# Mutating a minibinder against Symbiodinium CPK1

The binder covers a stretch of β-sheet and a neighbouring helix on the CPK1 protein of Symbiodinium. This surface mixes exposed strand edges and hydrophobic side chains with several charged residues.

Target sequence: MDITVTDGSNAKVYSVHLRDAPHDGTRAAKVIDIAPSDQATNHRTRTLKGLLTEVDLWQHGGHHAGIVKLFEVFVGANYFAAIMEECGPSLLQRVHEIGRMKAADVARILKQMLQPICHLHDLQIVHRDIKPENFLFEHAVDRSRVKLCDFGMAAKVPMGGLLRGRFGTLPYMSPEMVSRSGHSFATDVWSFGASAYFLLFQEFVLLSRNVSWRLA

Starting 70-residue minibinder: MSDDDDLYVYLPNGGKPVLASQLTDDNIEALRASKSPDLRISPDGKSLIASYVDEDGRPRTKIFDLTELR

This is the structural model for those sequences.
Amino acid sequence: MDITVTDGSNAKVYSVHLRDAPHDGTRAAKVIDIAPSDQATNHRTRTLKGLLTEVDLWQHGGHHAGIVKLFEVFVGANYFAAIMEECGPSLLQRVHEIGRMKAADVARILKQMLQPICHLHDLQIVHRDIKPENFLFEHAVDRSRVKLCDFGMAAKVPMGGLLRGRFGTLPYMSPEMVSRSGHSFATDVWSFGASAYFLLFQEFVLLSRNVSWRLA
Amino acid sequence: MSDDDDLYVYLPNGGKPVLASQLTDDNIEALRASKSPDLRISPDGKSLIASYVDEDGRPRTKIFDLTELR
Repeated sequence: MDITVTDGSNAKVYSVHLRDAPHDGTRAAKVIDIAPSDQATNHRTRTLKGLLTEVDLWQHGGHHAGIVKLFEVFVGANYFAAIMEECGPSLLQRVHEIGRMKAADVARILKQMLQPICHLHDLQIVHRDIKPENFLFEHAVDRSRVKLCDFGMAAKVPMGGLLRGRFGTLPYMSPEMVSRSGHSFATDVWSFGASAYFLLFQEFVLLSRNVSWRLA
Repeated sequence: MSDDDDLYVYLPNGGKPVLASQLTDDNIEALRASKSPDLRISPDGKSLIASYVDEDGRPRTKIFDLTELR
């Protein structure tokens, strides 16, 4: 659930097979109409710039077992397509399907979530949208590892500096993100903690008494 | 970076593929000049068709069968 600061997207995600390479197995394709007829003249350029920044940061992180692998990117006049690892359901979907997870499973999953976050921070990348929805199980079967996805809000962190603006998903936003006072790597650590709270208690840490308005 | 893990972005107009880490504002602006699609969805909606030029300058086509919307 994204309430306030996530951008809308004309993205469609497909399960795909490369026609002449059946041994490669199933992949996923994120396909975006970058030139919809109902948009302003400069929409294509702005959208494509954002998407290409996303794939650049995703590629930098993509050498980690805890991050969804990006294989190829194609850009045409009207479409952008990213070919990526096909994964199973999100962690949010799993919680909706089975409710309370065993504490041992939550502990295992939290470790798996933290590993790619640390990896990105070592590369001077902040994700800025850490939440259960952005962790996918590698396979549809139980107990597969989770993998981080969606670099649409990610950024490089300047040496000795702060980033500006407000990004992410409100129930998981750090205080400094909500207040627009400047942010860095710690915002991902806060969002990880908020995600852990949600996984353990099925409540939002900031909105535990009034969750219904945020979910509606 | 030219190893097996490199991500290449395939651009319209038959230019050489560009490493994602080396994209520039000039590369992005050049994409505006494309006059014909080199990435399309087939009329029946069942195929994604990518036409591009590989590192050796040879024309290539990849066809992905689309099976479900996620």

All structures are computed, and every effect on binding is a prediction drawn from the modelled interface, not a measurement. Each variant alters the binder and is compared with the working design, the best one so far.

## 1. Glu29 to Ala and Tyr52 to Leu

Changing Glu29 to Ala and Tyr52 to Leu is expected to make little difference. Glu29, in the binder's helix, only grazes target Thr45, and alanine makes no lasting contact. In the third strand, leucine rests against target Phe74 as tyrosine does, perhaps an adequate hydrophobic substitute. Neither mutation is kept.

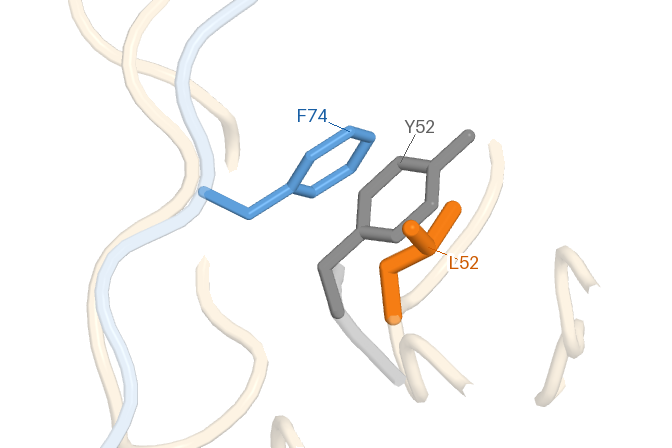
Tyr52 to Leu beside target Phe74, with the old side chain gray, the new one orange and target residues blue. These views use one predicted model apiece and draw its polar contacts as dashes; a bond that most other predictions lack is treated as absent in the text.

## 2. Pro12 to Ala and Leu23 to Val

Two loop mutations, Pro12 to Ala and Leu23 to Val, are together expected to help. Proline lies against target Val75 but has no amide hydrogen to donate. Alanine forms a backbone hydrogen bond with Val75 and touches target Gly76, while Val23 retains leucine's contact with target Leu52. The added bond is a plausible cause, though the mutations are not tested separately. Both enter the working design.

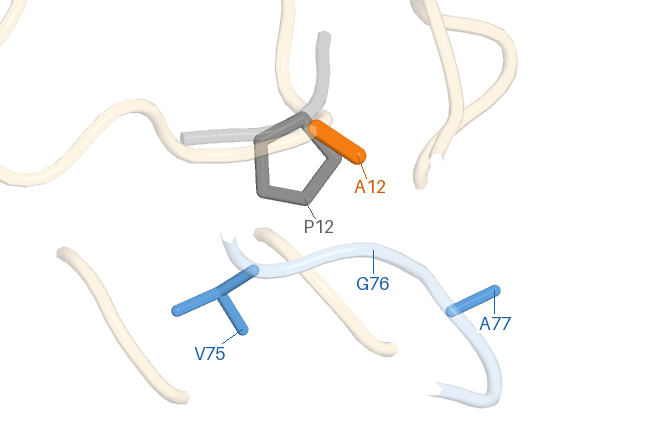
Pro12 to Ala, with target Val75, Gly76 and Ala77.

## 3. Arg70 to Asn

Arg70 to Asn leaves predicted binding about the same. This terminal arginine merely brushes target Glu86, Cys87 and Gly88, and asparagine finds no steady partner, so there is probably little to lose. Arg70 stays.

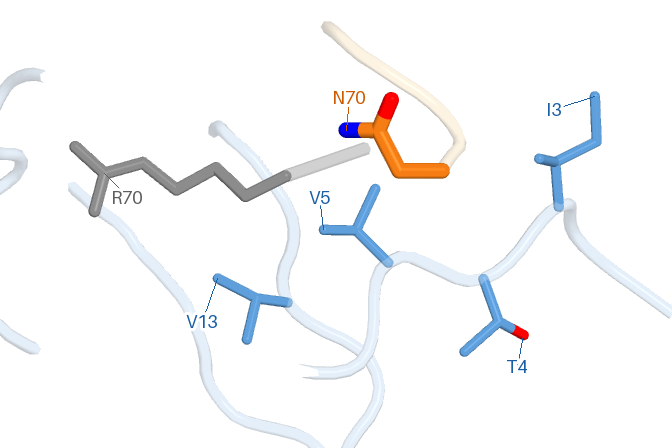
Arg70 to Asn, with the old binder overlaid on the new pose, and target Ile3, Thr4, Val5 and Val13.

## 4. Glu68 to Gln

No appreciable effect is expected from Glu68 to Gln. At the end of the fourth strand, glutamate skims target Val13 and Tyr14, whereas glutamine settles against Tyr14. The charge appears unimportant here, and the mutation is not retained.

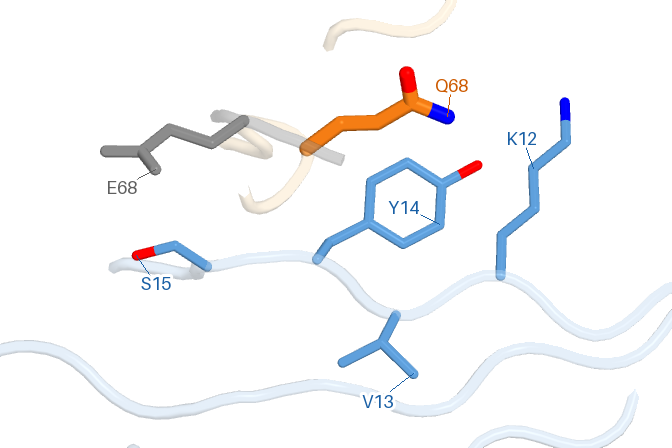
Glu68 to Gln, with target Lys12, Val13, Tyr14 and Ser15.

## 5. Lys62 to Val

Lys62 to Val is expected to hurt. From the fourth strand, lysine lies against target Leu18 and forms a salt bridge with target Glu72. Valine preserves only the hydrophobic contact, which points to the lost charge pair as the cost. Lysine is kept.

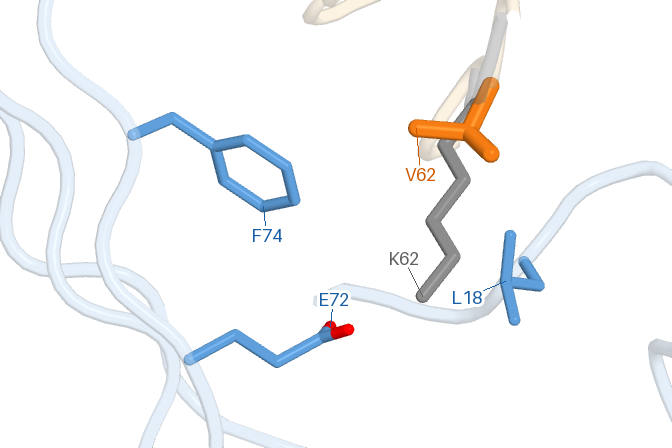
Lys62 to Val, with target Leu18, Glu72 and Phe74.

## 6. Tyr52 to Phe

Tyr52 to Phe is expected to help. Both rings pack against target Phe74, and binder Leu31 gains a contact with target Gly76. This hydrophobic site may favor a ring without a polar hydroxyl. That would fit the neutral result with leucine, which lacks both ring and hydroxyl, although a second mutation accompanied it. Phe52 joins the working design.

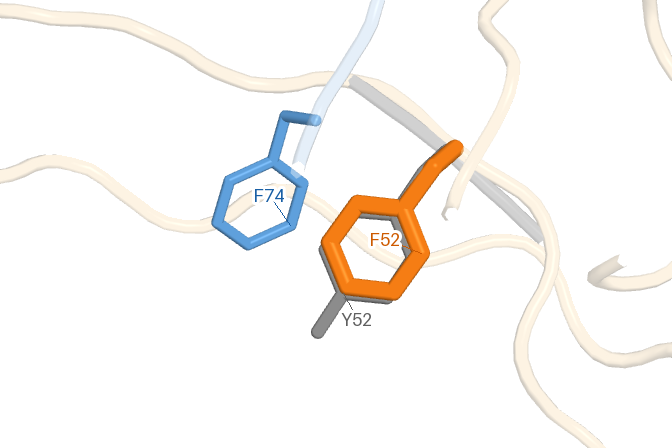
Tyr52 to Phe beside target Phe74.

## 7. Ala50 to Val

Replacing Ala50 with Val is expected to hurt. Either residue touches target Phe74 from the third strand, so the contacts offer no explanation. The branched side chain may simply be too bulky, and alanine remains.

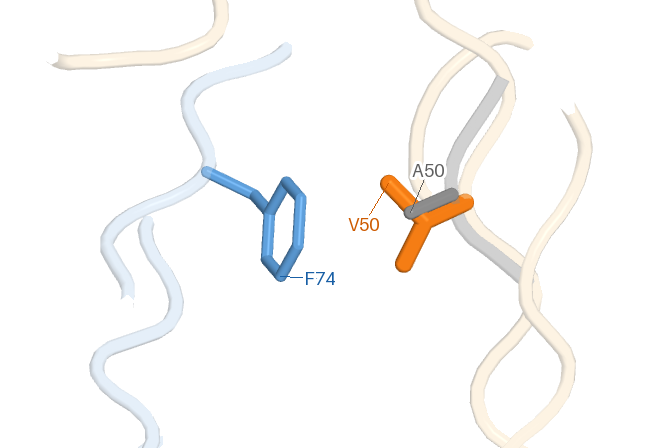
Ala50 to Val beside target Phe74.

## 8. Leu7 to Val

With Leu7 to Val, the expected effect is helpful. Just before the first strand, leucine contacts target Val55, Gln59, Leu70 and Val73. Valine keeps Gln59 and Leu70 but trades the others for Phe71 and Glu72. Binder Tyr8 gains a backbone hydrogen bond with target Val73, suggesting that the shorter side chain lets the strands pair more closely. Binder Ala20 also meets target Val55, and binder Arg32 hydrogen-bonds to target Thr45. Val7 is carried forward.

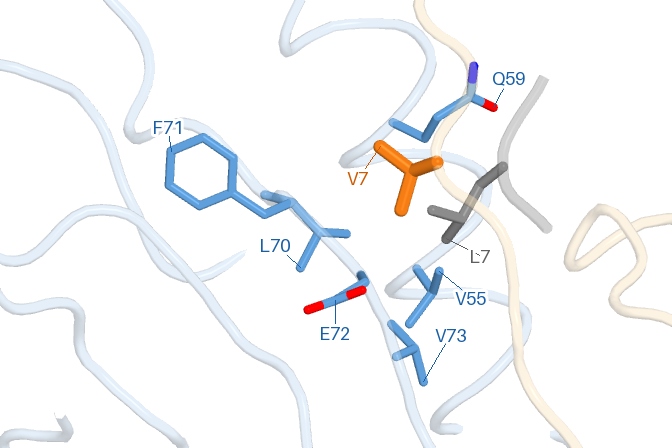
Leu7 to Val, with target Val55, Gln59 and Leu70 through Val73.

## 9. Tyr10 to His and Gln22 to Glu

Combined, Tyr10 to His and Gln22 to Glu are expected to hurt. In the first strand, histidine preserves tyrosine's backbone bonds to target Val73 and Val75 and its contact with Phe74. Loop position 22 has no steady target partner either way, but binder Arg32 loses its bond to target Thr45. The smaller, more polar ring may suit Phe74 less well, though neither mutation can be singled out. Both are dropped.

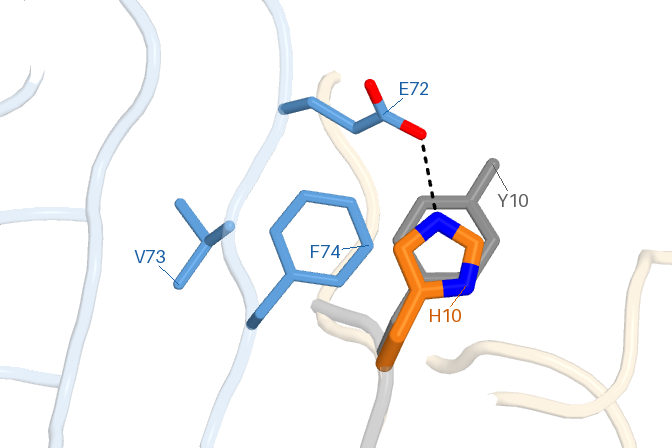
Tyr10 to His, with target Glu72, Val73 and Phe74.

## 10. Thr61 to Val

Thr61 to Val is expected to hurt. Neither residue makes steady contact with the target from this fourth-strand position. Contacts shift around the binder's helix, and binder Ala20 leaves target Asp56, but the cause is unclear. Threonine stays.

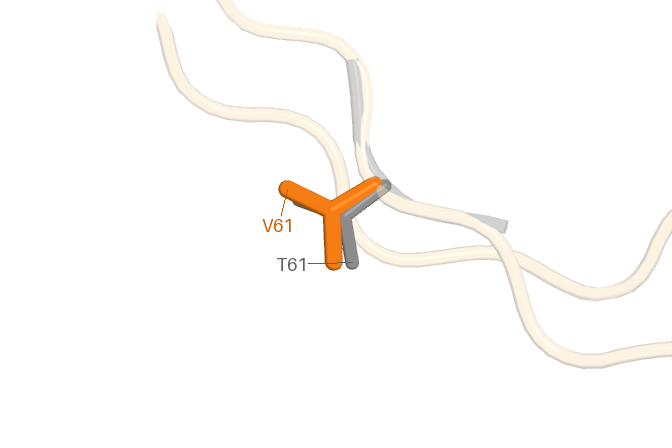
Thr61 to Val, with no target residue near enough to draw.

## 11. Asp25 to Ile and Leu48 to Lys

Pairing Asp25 to Ile with Leu48 to Lys is expected to hurt severely. In the binder's helix, isoleucine exchanges aspartate's salt bridge with target Lys49 for packing against target Leu48 and Lys49. Binder position 48, in the third strand, hardly reaches the target with either side chain, but lysine brings charge close to target Val31 and Tyr79. Either mutation could be responsible, and neither is adopted.

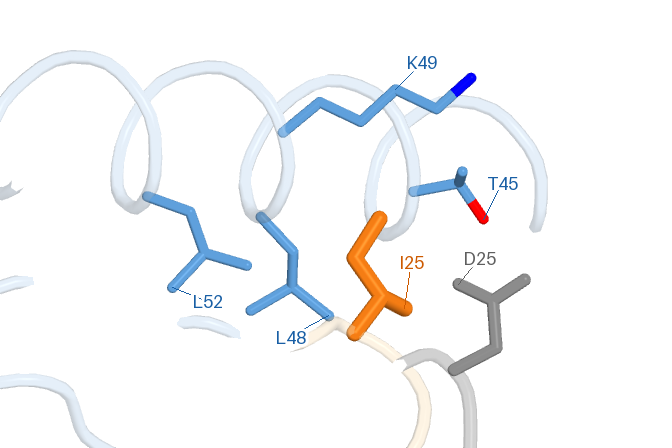
Asp25 to Ile, with target Thr45, Leu48, Lys49 and Leu52.

## 12. Ala50 to Val

Ala50 to Val, now in the presence of Val7, is again expected to hurt. Valine still touches target Phe74, while binder Arg32 loses its bond to target Thr45. The repeated result supports the inference that space here is limited, and Ala50 is retained.

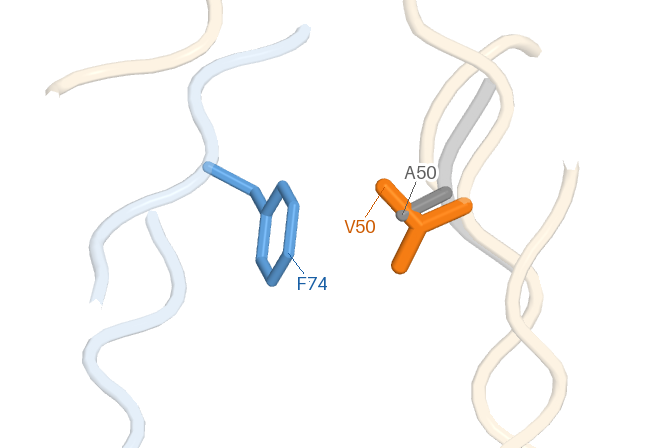
Ala50 to Val beside target Phe74.

## 13. Leu39 to Lys and Phe64 to Tyr

Leu39 to Lys together with Phe64 to Tyr is expected to hurt greatly. In the second strand, leucine contacts target Phe74, Val75, Tyr79 and Phe80, all of which lysine abandons. In the fourth, tyrosine keeps phenylalanine's contacts with target Val16, Leu18, Phe74 and Ile83, adding hydrogen bonds to Arg27 and Glu72. Binder Phe52 also leaves Phe74. Disrupted hydrophobic packing probably outweighs the new bonds, but each mutation's share is unknown. Both are discarded.

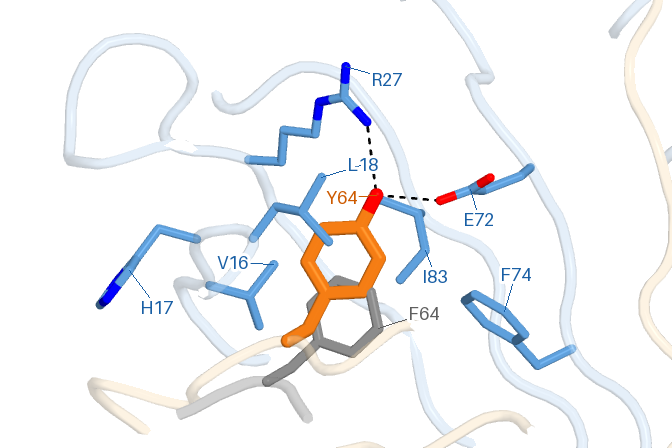
Phe64 to Tyr, with target Val16, His17, Leu18, Arg27, Glu72, Phe74 and Ile83.

## 14. Arg32 to Ala

Arg32 to Ala is expected to do substantial harm. From the binder's helix, arginine packs against target Arg44, despite their like charges, and hydrogen-bonds to target Thr45. Alanine touches target Thr45 and Leu48 and bonds to Arg44 through its backbone, while binder Leu11 and Ala20 lose contacts. The long side chain may help position the binder, so that removing it costs more than any repulsion it relieves. Arg32 remains.

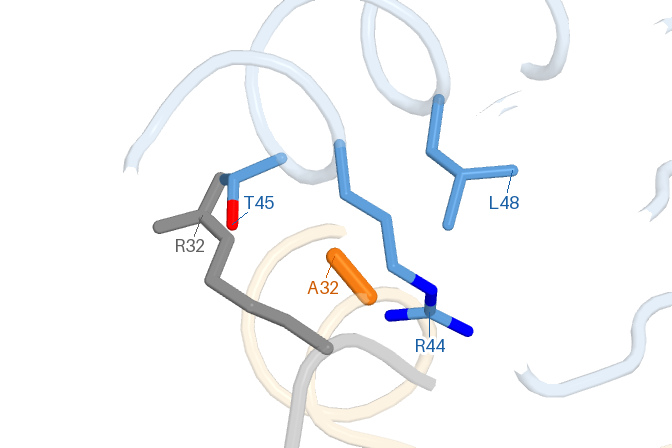
Arg32 to Ala, with the old binder overlaid on the new pose, and target Arg44, Thr45 and Leu48.

## 15. Ile63 to Glu

Ile63 to Glu is expected to hurt. Glutamate preserves isoleucine's packing and backbone bond with target Arg19 and adds a salt bridge, while binder Ala20 and Val23 lose contacts with the target helix. Binder Asp65 already pairs with Arg19, so a second acid may offer too little to justify replacing a residue that favors β-strands. Isoleucine is kept.

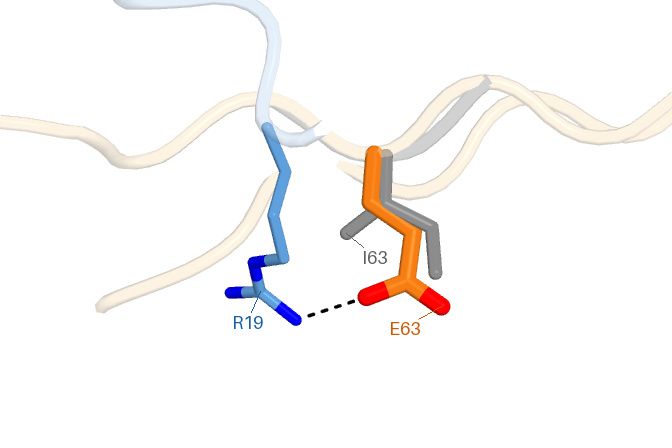
Ile63 to Glu beside target Arg19.

## The final design and what the target favors

The best design is variant 8, which carries Leu7 to Val, Pro12 to Ala, Leu23 to Val and Tyr52 to Phe. Its modelled interface is confident, and its predicted binding is far better than that of the starting design.

Final sequence: MSDDDDVYVYLANGGKPVLASQVTDDNIEALRASKSPDLRISPDGKSLIASFVDEDGRPRTKIFDLTELR

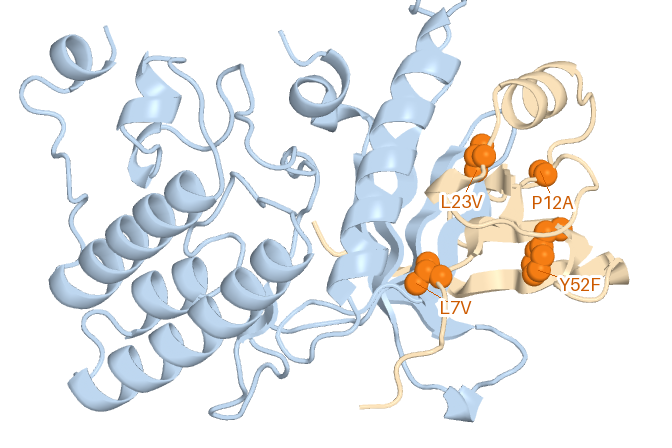
The final complex, with the target pale blue, the binder pale orange and the mutated side chains as orange spheres.

The predictions favor a binder that pairs with two target strand edges: binder residues 8 to 12 along target Val73 to Val75, and binder residues 63 to 69 along target Val13 to Arg19. The first pairing appears to benefit from a compact valine at binder position 7 and a free backbone amide at 12. Between the edges, target Phe74 is best surrounded by binder Tyr10, Leu39, Phe52, Phe64 and a small Ala50. Around this hydrophobic centre, the models favor keeping binder Lys62 opposite target Glu72, binder Arg32 beside target Thr45 and, less certainly, binder Asp25 opposite target Lys49. Binder positions 68 and 70 tolerate the neutral polar replacements tried.

The predictions argue against added bulk at binder position 50, replacing Thr61 with valine, and an extra acid at 63. More tentatively, they also disfavor added charge or polarity around target Phe74.